Biochemist: This site on FliW, a flagellar assembly factor from Planctomycetota, mixes greasy side chains with exposed charges, largely on loops. How does a nanobody cover the former while accommodating the latter?

The target: MEQKKMETLKTEKLGELGYNKEDIIRFEDGIVGYEELKQFILVNFPDCRPFEWLVSVDNPLVALPVINPVPLFTDYDPLKKIDDVSALEMGNKEKVEIFCIVNIGDDASNVTINLKGPILVNMINNKGKQFVLTDDYYALHYPLVQKNA

The starting nanobody, numbered sequentially rather than by an antibody scheme: QVQLQESGGGLVQAGGSLRLSCAASGRLNIFPAIGWFRQAPGKEREFVATVDWDDGRTVYADFVKGRFTLSRDNAKNMVYLQMNSLKPEDTAVYYCGAGISLALFRNKNLVAYWGQGTQVTVSS

Predicted starting complex, target first:
Amino acid sequence: MEQKKMETLKTEKLGELGYNKEDIIRFEDGIVGYEELKQFILVNFPDCRPFEWLVSVDNPLVALPVINPVPLFTDYDPLKKIDDVSALEMGNKEKVEIFCIVNIGDDASNVTINLKGPILVNMINNKGKQFVLTDDYYALHYPLVQKNA
Amino acid sequence: QVQLQESGGGLVQAGGSLRLSCAASGRLNIFPAIGWFRQAPGKEREFVATVDWDDGRTVYADFVKGRFTLSRDNAKNMVYLQMNSLKPEDTAVYYCGAGISLALFRNKNLVAYWGQGTQVTVSS
Repeated sequence: MEQKKMETLKTEKLGELGYNKEDIIRFEDGIVGYEELKQFILVNFPDCRPFEWLVSVDNPLVALPVINPVPLFTDYDPLKKIDDVSALEMGNKEKVEIFCIVNIGDDASNVTINLKGPILVNMINNKGKQFVLTDDYYALHYPLVQKNA
Repeated sequence: QVQLQESGGGLVQAGGSLRLSCAASGRLNIFPAIGWFRQAPGKEREFVATVDWDDGRTVYADFVKGRFTLSRDNAKNMVYLQMNSLKPEDTAVYYCGAGISLALFRNKNLVAYWGQGTQVTVSS
């Protein structure tokens, strides 16, 4: 019987979180700005939907709000822009989830999503990698709130 | 990205009831927190209630104390605020808003889209 007992992670932003070691997503290259942090968990809170939190188990002060952009942006297809996904050890593309980091500022007009730096996670083996798209097609600071001109 | 249109405001006697409606359309998958703020003359806009468009969970301000009920009807693209046992201090312009999550909706600065407002006046 696999041990289901939780590890506990004390975070500043989100309080105490329980997790299983098999929930850890490994980022061998880290995330831009946090290259030394290799292990994250993905945490959902009902009141934060659609946002989820990518929380470092190595440094729990780092908790990054993320969303899945695919159902939100119909023309967003970063897999077609990435030459080499071998780090994810993909056998089945349908088990890859895509997340984008969101910057939640003090005002709704300042909430942005990083469409240029998608995070891909192979949900079968929990390998994750952030890719930086190089063609300037997708914005680094895409405003989530669009104002009519 | 989200359009909101309030209706149902008006004049009502203290102790009476009124139902406000908010027609909501657009990117409700991005902005699933739909709800209400109110603003009395000379006061700051204050949170009243919000509902998650997808799962129907609701959050109410403490002053509501069971007098108001928020619901949504996804098939009709409507959110309803049923206000019972109305008091003169409930007099305000009521605004429908759309935000990115229930947790953030309580902060008026993080509400992304607003309706035009509907006046509710409660006479003594």

Structural biologist: Every structure and outcome here is a prediction, with no measured affinity behind it. Initially, the binder's CDR1 lies against target L72, P50, L144 and V145, while CDR2 pairs charges with D47 and R49. CDR3 covers F51, I104 and V111 and hydrogen-bonds to the target backbone.

Biochemist: What does F to Y at binder position 31 do?

Structural biologist: It is predicted to be very harmful. F31 rests on target L144 and V145, but the mutant has no reliable pose. The added hydroxyl may be costly to bury against those hydrocarbons.

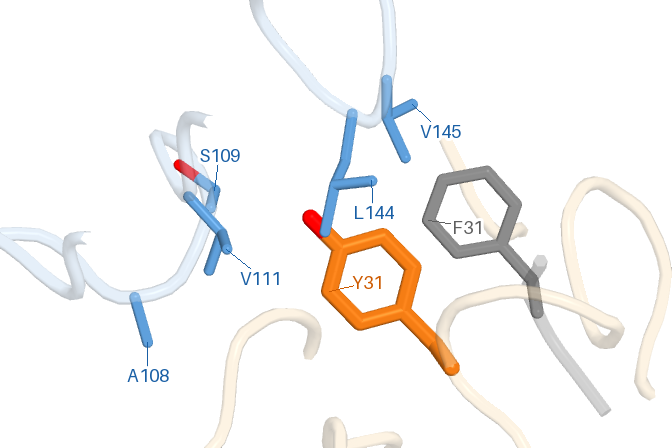
F to Y at position 31 near target L144 and V145, with the old side chain gray, the new one orange and target residues blue. Here and below, any dashes link polar atoms that lie close in one sampled model; the text goes by what most predictions agree on, which may be fewer bonds.

Biochemist: And S to F at position 101 with L to N at 102?

Structural biologist: Predicted binding is far weaker. In CDR3, S101 touches target C48, while L102 lies against D47 and bonds to it backbone to backbone. The mutant cannot be placed confidently. Crowding or lost packing could be responsible, and either substitution could be the cause.

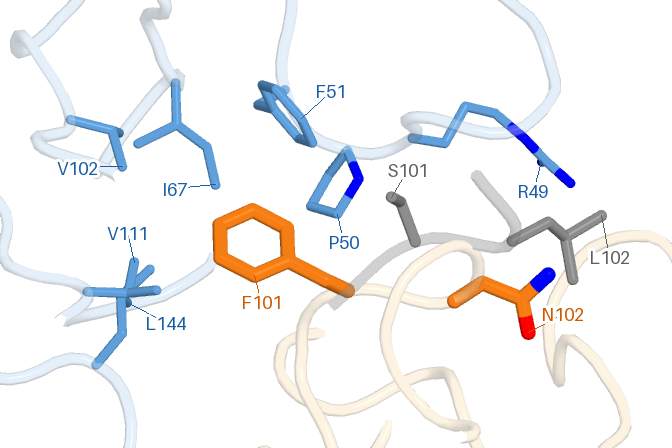
S to F at position 101 and L to N at 102, near target R49, P50 and F51.

Biochemist: What about N to Q at position 29 with I to K at 100?

Structural biologist: That is a much poorer predicted binder, with an uncertain pose. Binder N29 contacts target L72, and I100 sits on F51 and V111. Burying lysine's charge there seems unfavorable, though the longer amide at 29 may contribute.

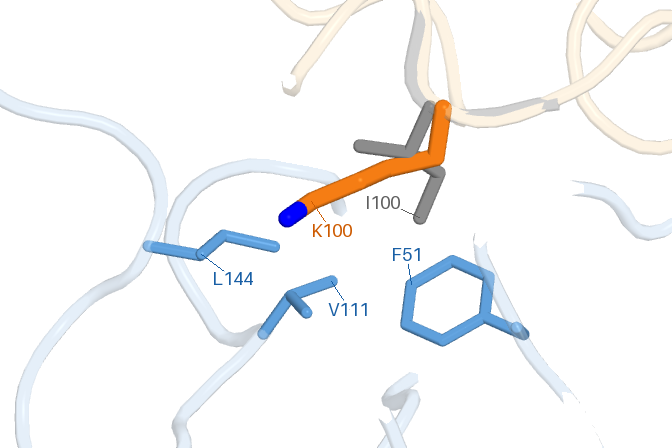
I to K at position 100, laid onto the incumbent's pose beside target F51, V111 and L144.

Biochemist: Suppose we take R to V at position 27.

Structural biologist: The mutant is far inferior by the score. R27 in CDR1 hydrogen-bonds to the backbone of target L72, and no dependable pose remains with valine, whose side chain cannot donate such a bond.

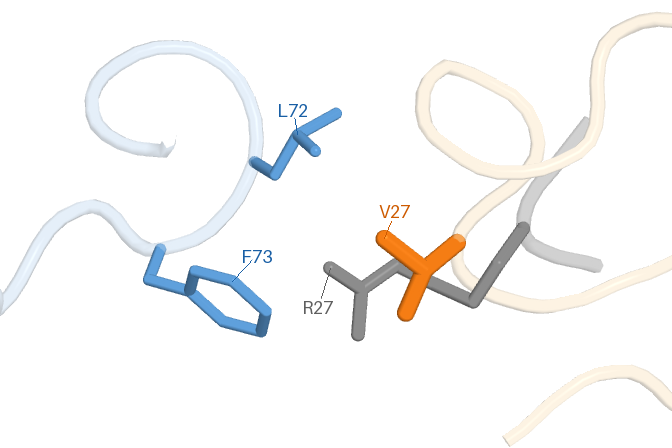
R to V at position 27, near target L72 and F73.

Biochemist: And R to L at position 27?

Structural biologist: It is also predicted to weaken binding greatly, leaving the placement unresolved. Extra hydrocarbon does not replace the bond to target L72, which suggests that arginine's reach and polar tip matter.

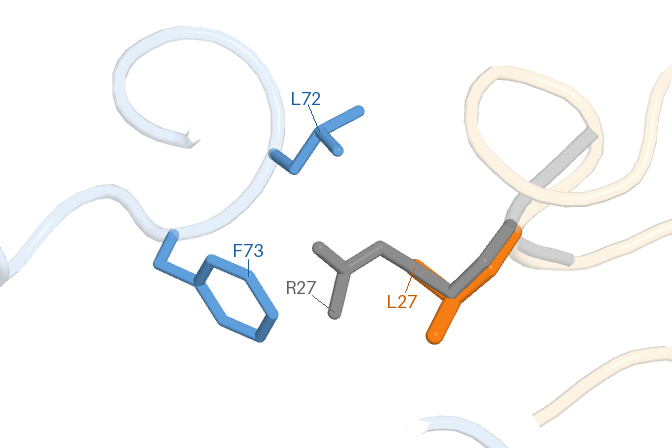
R to L at position 27, laid onto the incumbent's pose beside target L72 and F73.

Biochemist: How does F to Y at position 31 fare alongside D to S at 52?

Structural biologist: Predicted binding is much weaker, with no convincing pose. Serine cannot keep the salt bridge from binder D52 to target R49, but the tyrosine alone already has a comparable effect, so we learn little about 52.

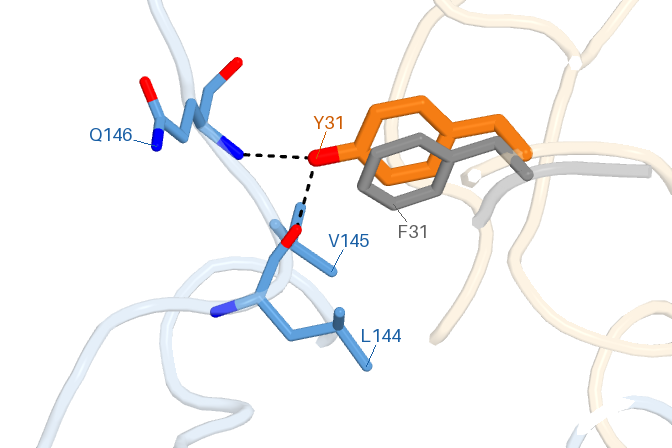
F to Y at position 31, beside target L144, V145 and Q146.

Biochemist: Then D to E at position 52 with L to Y at 102?

Structural biologist: The pair is predicted to be very harmful, and the model finds no trustworthy arrangement. Glutamate keeps the charge facing target R49 but extends it, while tyrosine adds bulk beside D47. Either might disturb the fit.

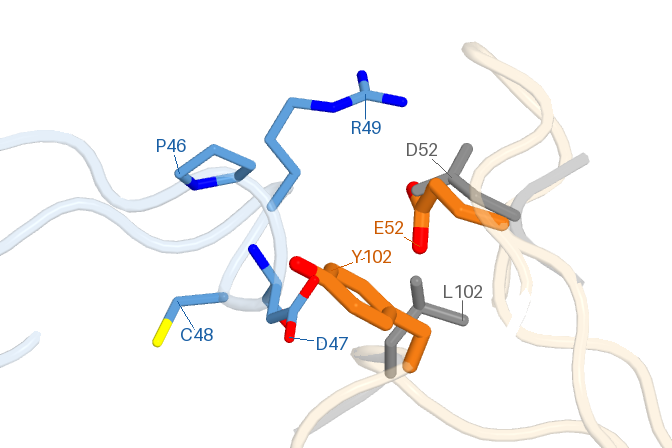
D to E at position 52 and L to Y at 102, laid onto the incumbent's pose near target D47 and R49.

Biochemist: What happens with A to P at position 112?

Structural biologist: It gives a far poorer predicted binder, without a settled pose. Binder A112 touches target V145. Proline restricts the backbone and removes its amide hydrogen, which could distort this end of CDR3.

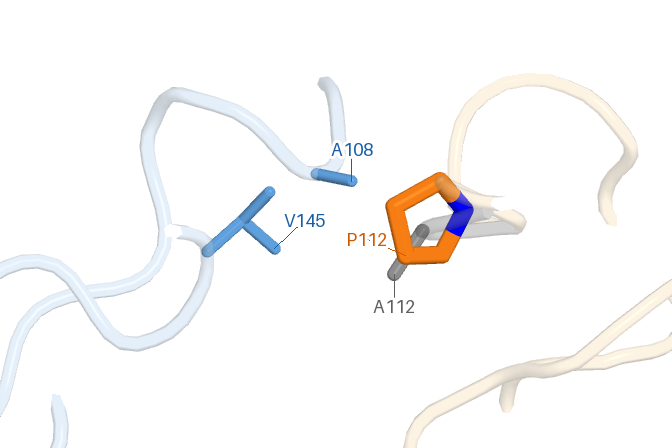
A to P at position 112, near target A108 and V145.

Biochemist: And D to G at position 55 with R to H at 57?

Structural biologist: Together they are predicted to be harmless but no better, so the starting design remains the incumbent. These CDR2 residues give up their salt bridges to target R49 and D47, respectively. G55 makes no lasting contact, H57 lies on P46 and D47, and binder Y113 leaves V145. Those exposed charge pairs may be worth little.

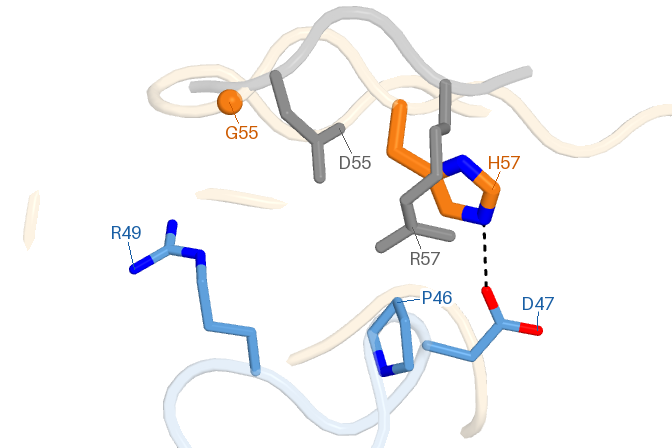
D to G at position 55 and R to H at 57, near target P46, D47 and R49.

Biochemist: What about L to F at position 102 alone?

Structural biologist: Predicted binding is weaker. Phenylalanine loses leucine's packing and backbone bond with target D47, and the pose shifts. Binder R27 switches from L72 to P71, F31 trades V145 for L72, I100 gains P50, and Q1 leaves Q146. Leucine's shape apparently helps seat the loop.

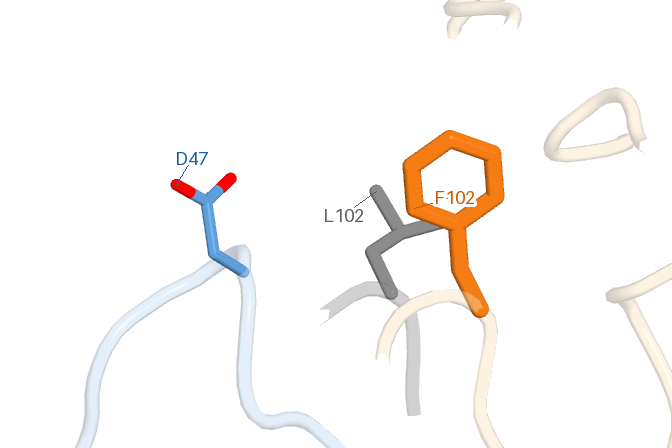
L to F at position 102, beside target D47.

Biochemist: And R to Y at position 57 alone?

Structural biologist: That is predicted to strengthen binding, and the mutant becomes the incumbent. Tyrosine gives up the salt bridge but packs against both target P46 and D47, while binder N109 gains contact with D107. An aromatic face against proline plausibly repays the lost charge pair.

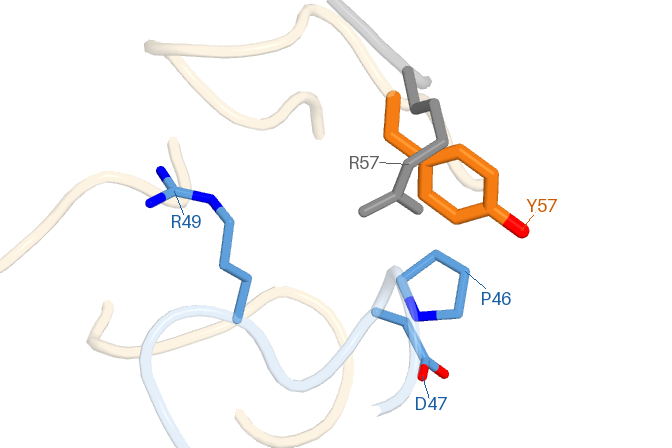
R to Y at position 57, near target P46, D47 and R49.

Biochemist: On that background, what of D to N at position 52 with N to K at 109?

Structural biologist: The mutant is superior by the score, and both substitutions carry forward. N52 only grazes target R49, losing the salt bridge, and binder D54 loses R49 too. K109 keeps asparagine's packing on D107 and backbone bond to A108. Lysine may suit the acidic D106 and D107, but no new salt bridge appears. The contacts neither explain the gain nor assign the credit.

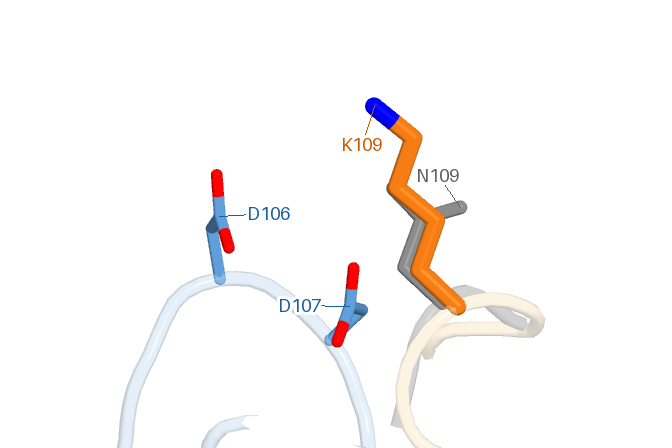
N to K at position 109, near target D106 and D107.

Biochemist: How about N to S at position 29 with S to D at 101?

Structural biologist: Predicted binding is far weaker, and the pose becomes unreliable. In the incumbent, N29 touches target L72 and bonds to the P71 backbone, while S101 contacts C48. Serine may be too short, or aspartate may be repelled by nearby D47; we cannot separate them.

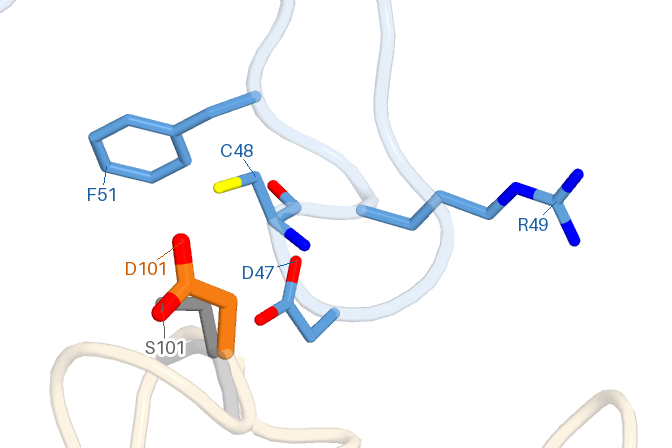
S to D at position 101, near target D47, C48, R49 and F51.

Biochemist: What does Y to W at position 57 do?

Structural biologist: Predicted binding is essentially unchanged, so tyrosine stays. Tryptophan keeps target P46 but loses D47; the larger ring seems to add nothing.

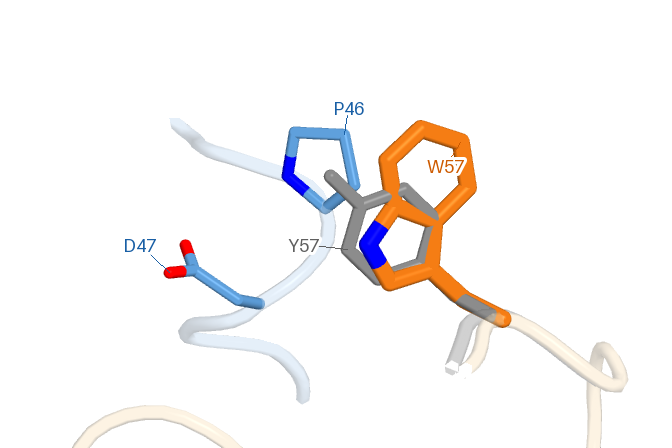
Y to W at position 57, beside target P46 and D47.

Biochemist: And D to I at position 55?

Structural biologist: It is predicted to be neutral, and the incumbent keeps aspartate. Isoleucine replaces the salt bridge to target R49 with packing on P46 and R49, apparently an even exchange.

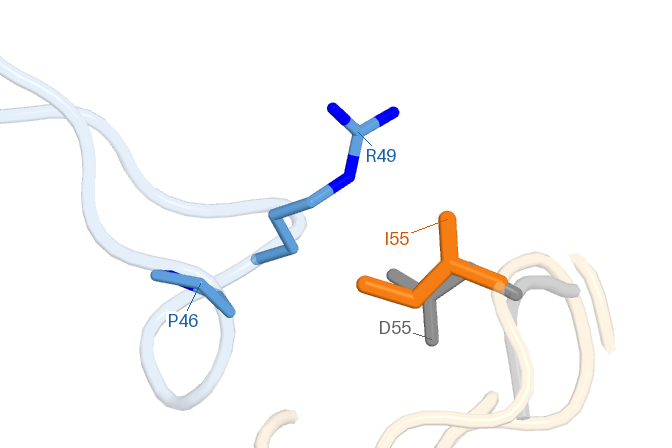
D to I at position 55, beside target P46 and R49.

Biochemist: What about I to Y at position 100?

Structural biologist: This is a better predicted binder and becomes the incumbent. Tyrosine keeps isoleucine's contacts with target F51 and V111, reaches A108 and L144, and hydrogen-bonds to the A108 backbone. Binder S101 also gains F51. The ring probably fills the hydrophobic patch more fully, with a partner available for its hydroxyl.

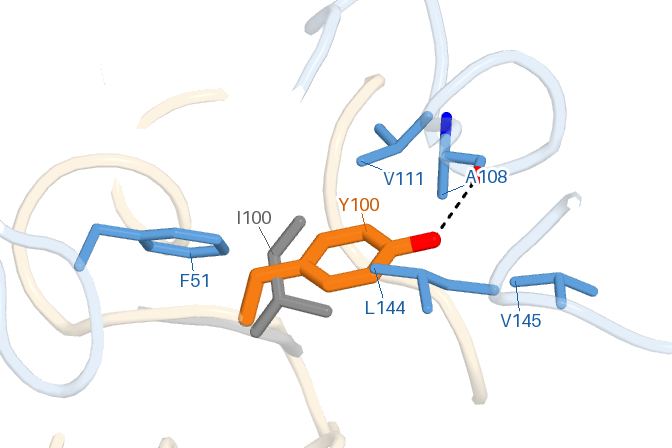
I to Y at position 100, among target F51, A108, V111, L144 and V145.

Biochemist: Which design is best overall?

Structural biologist: That last mutant, carrying N52, Y57, Y100 and K109. Its predicted binding is far stronger than the starting design's, and its interface is modelled with confidence.

Its sequence: QVQLQESGGGLVQAGGSLRLSCAASGRLNIFPAIGWFRQAPGKEREFVATVNWDDGYTVYADFVKGRFTLSRDNAKNMVYLQMNSLKPEDTAVYYCGAGYSLALFRNKKLVAYWGQGTQVTVSS

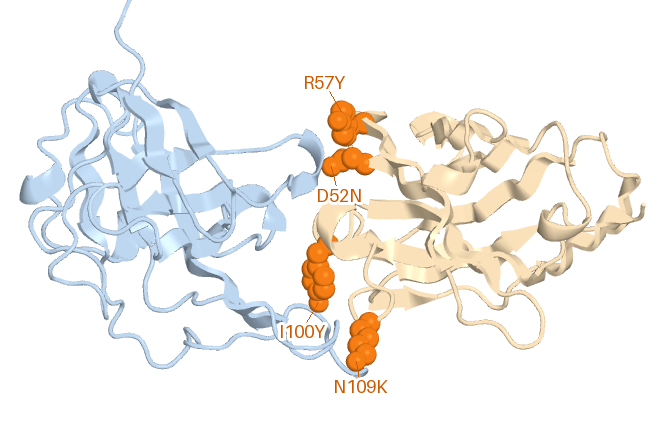
The final complex, with the target pale blue, the binder pale orange and side chains that differ from the start as orange spheres.

Biochemist: So what does this target want from a binder?

Structural biologist: The predictions favor tyrosine at binder position 100, covering target F51, V111 and L144 while bonding to A108, and tyrosine or tryptophan at 57 against P46. They favor keeping R27 for the L72 backbone, F31 against V145, and L102 with its backbone bond to D47. N52 and K109 are supported only as a pair, while 55 tolerates either an acid or a hydrophobe.

They disfavor aliphatic side chains at 27, tyrosine at 31, aromatics at 102 and proline at 112. Less certainly, because the evidence comes from paired substitutions, they argue for keeping N29 and a small, neutral residue at 101, and against lysine at 100. Overall, close packing and hydrogen bonds to the target backbone appear to matter more than the salt bridges from CDR2.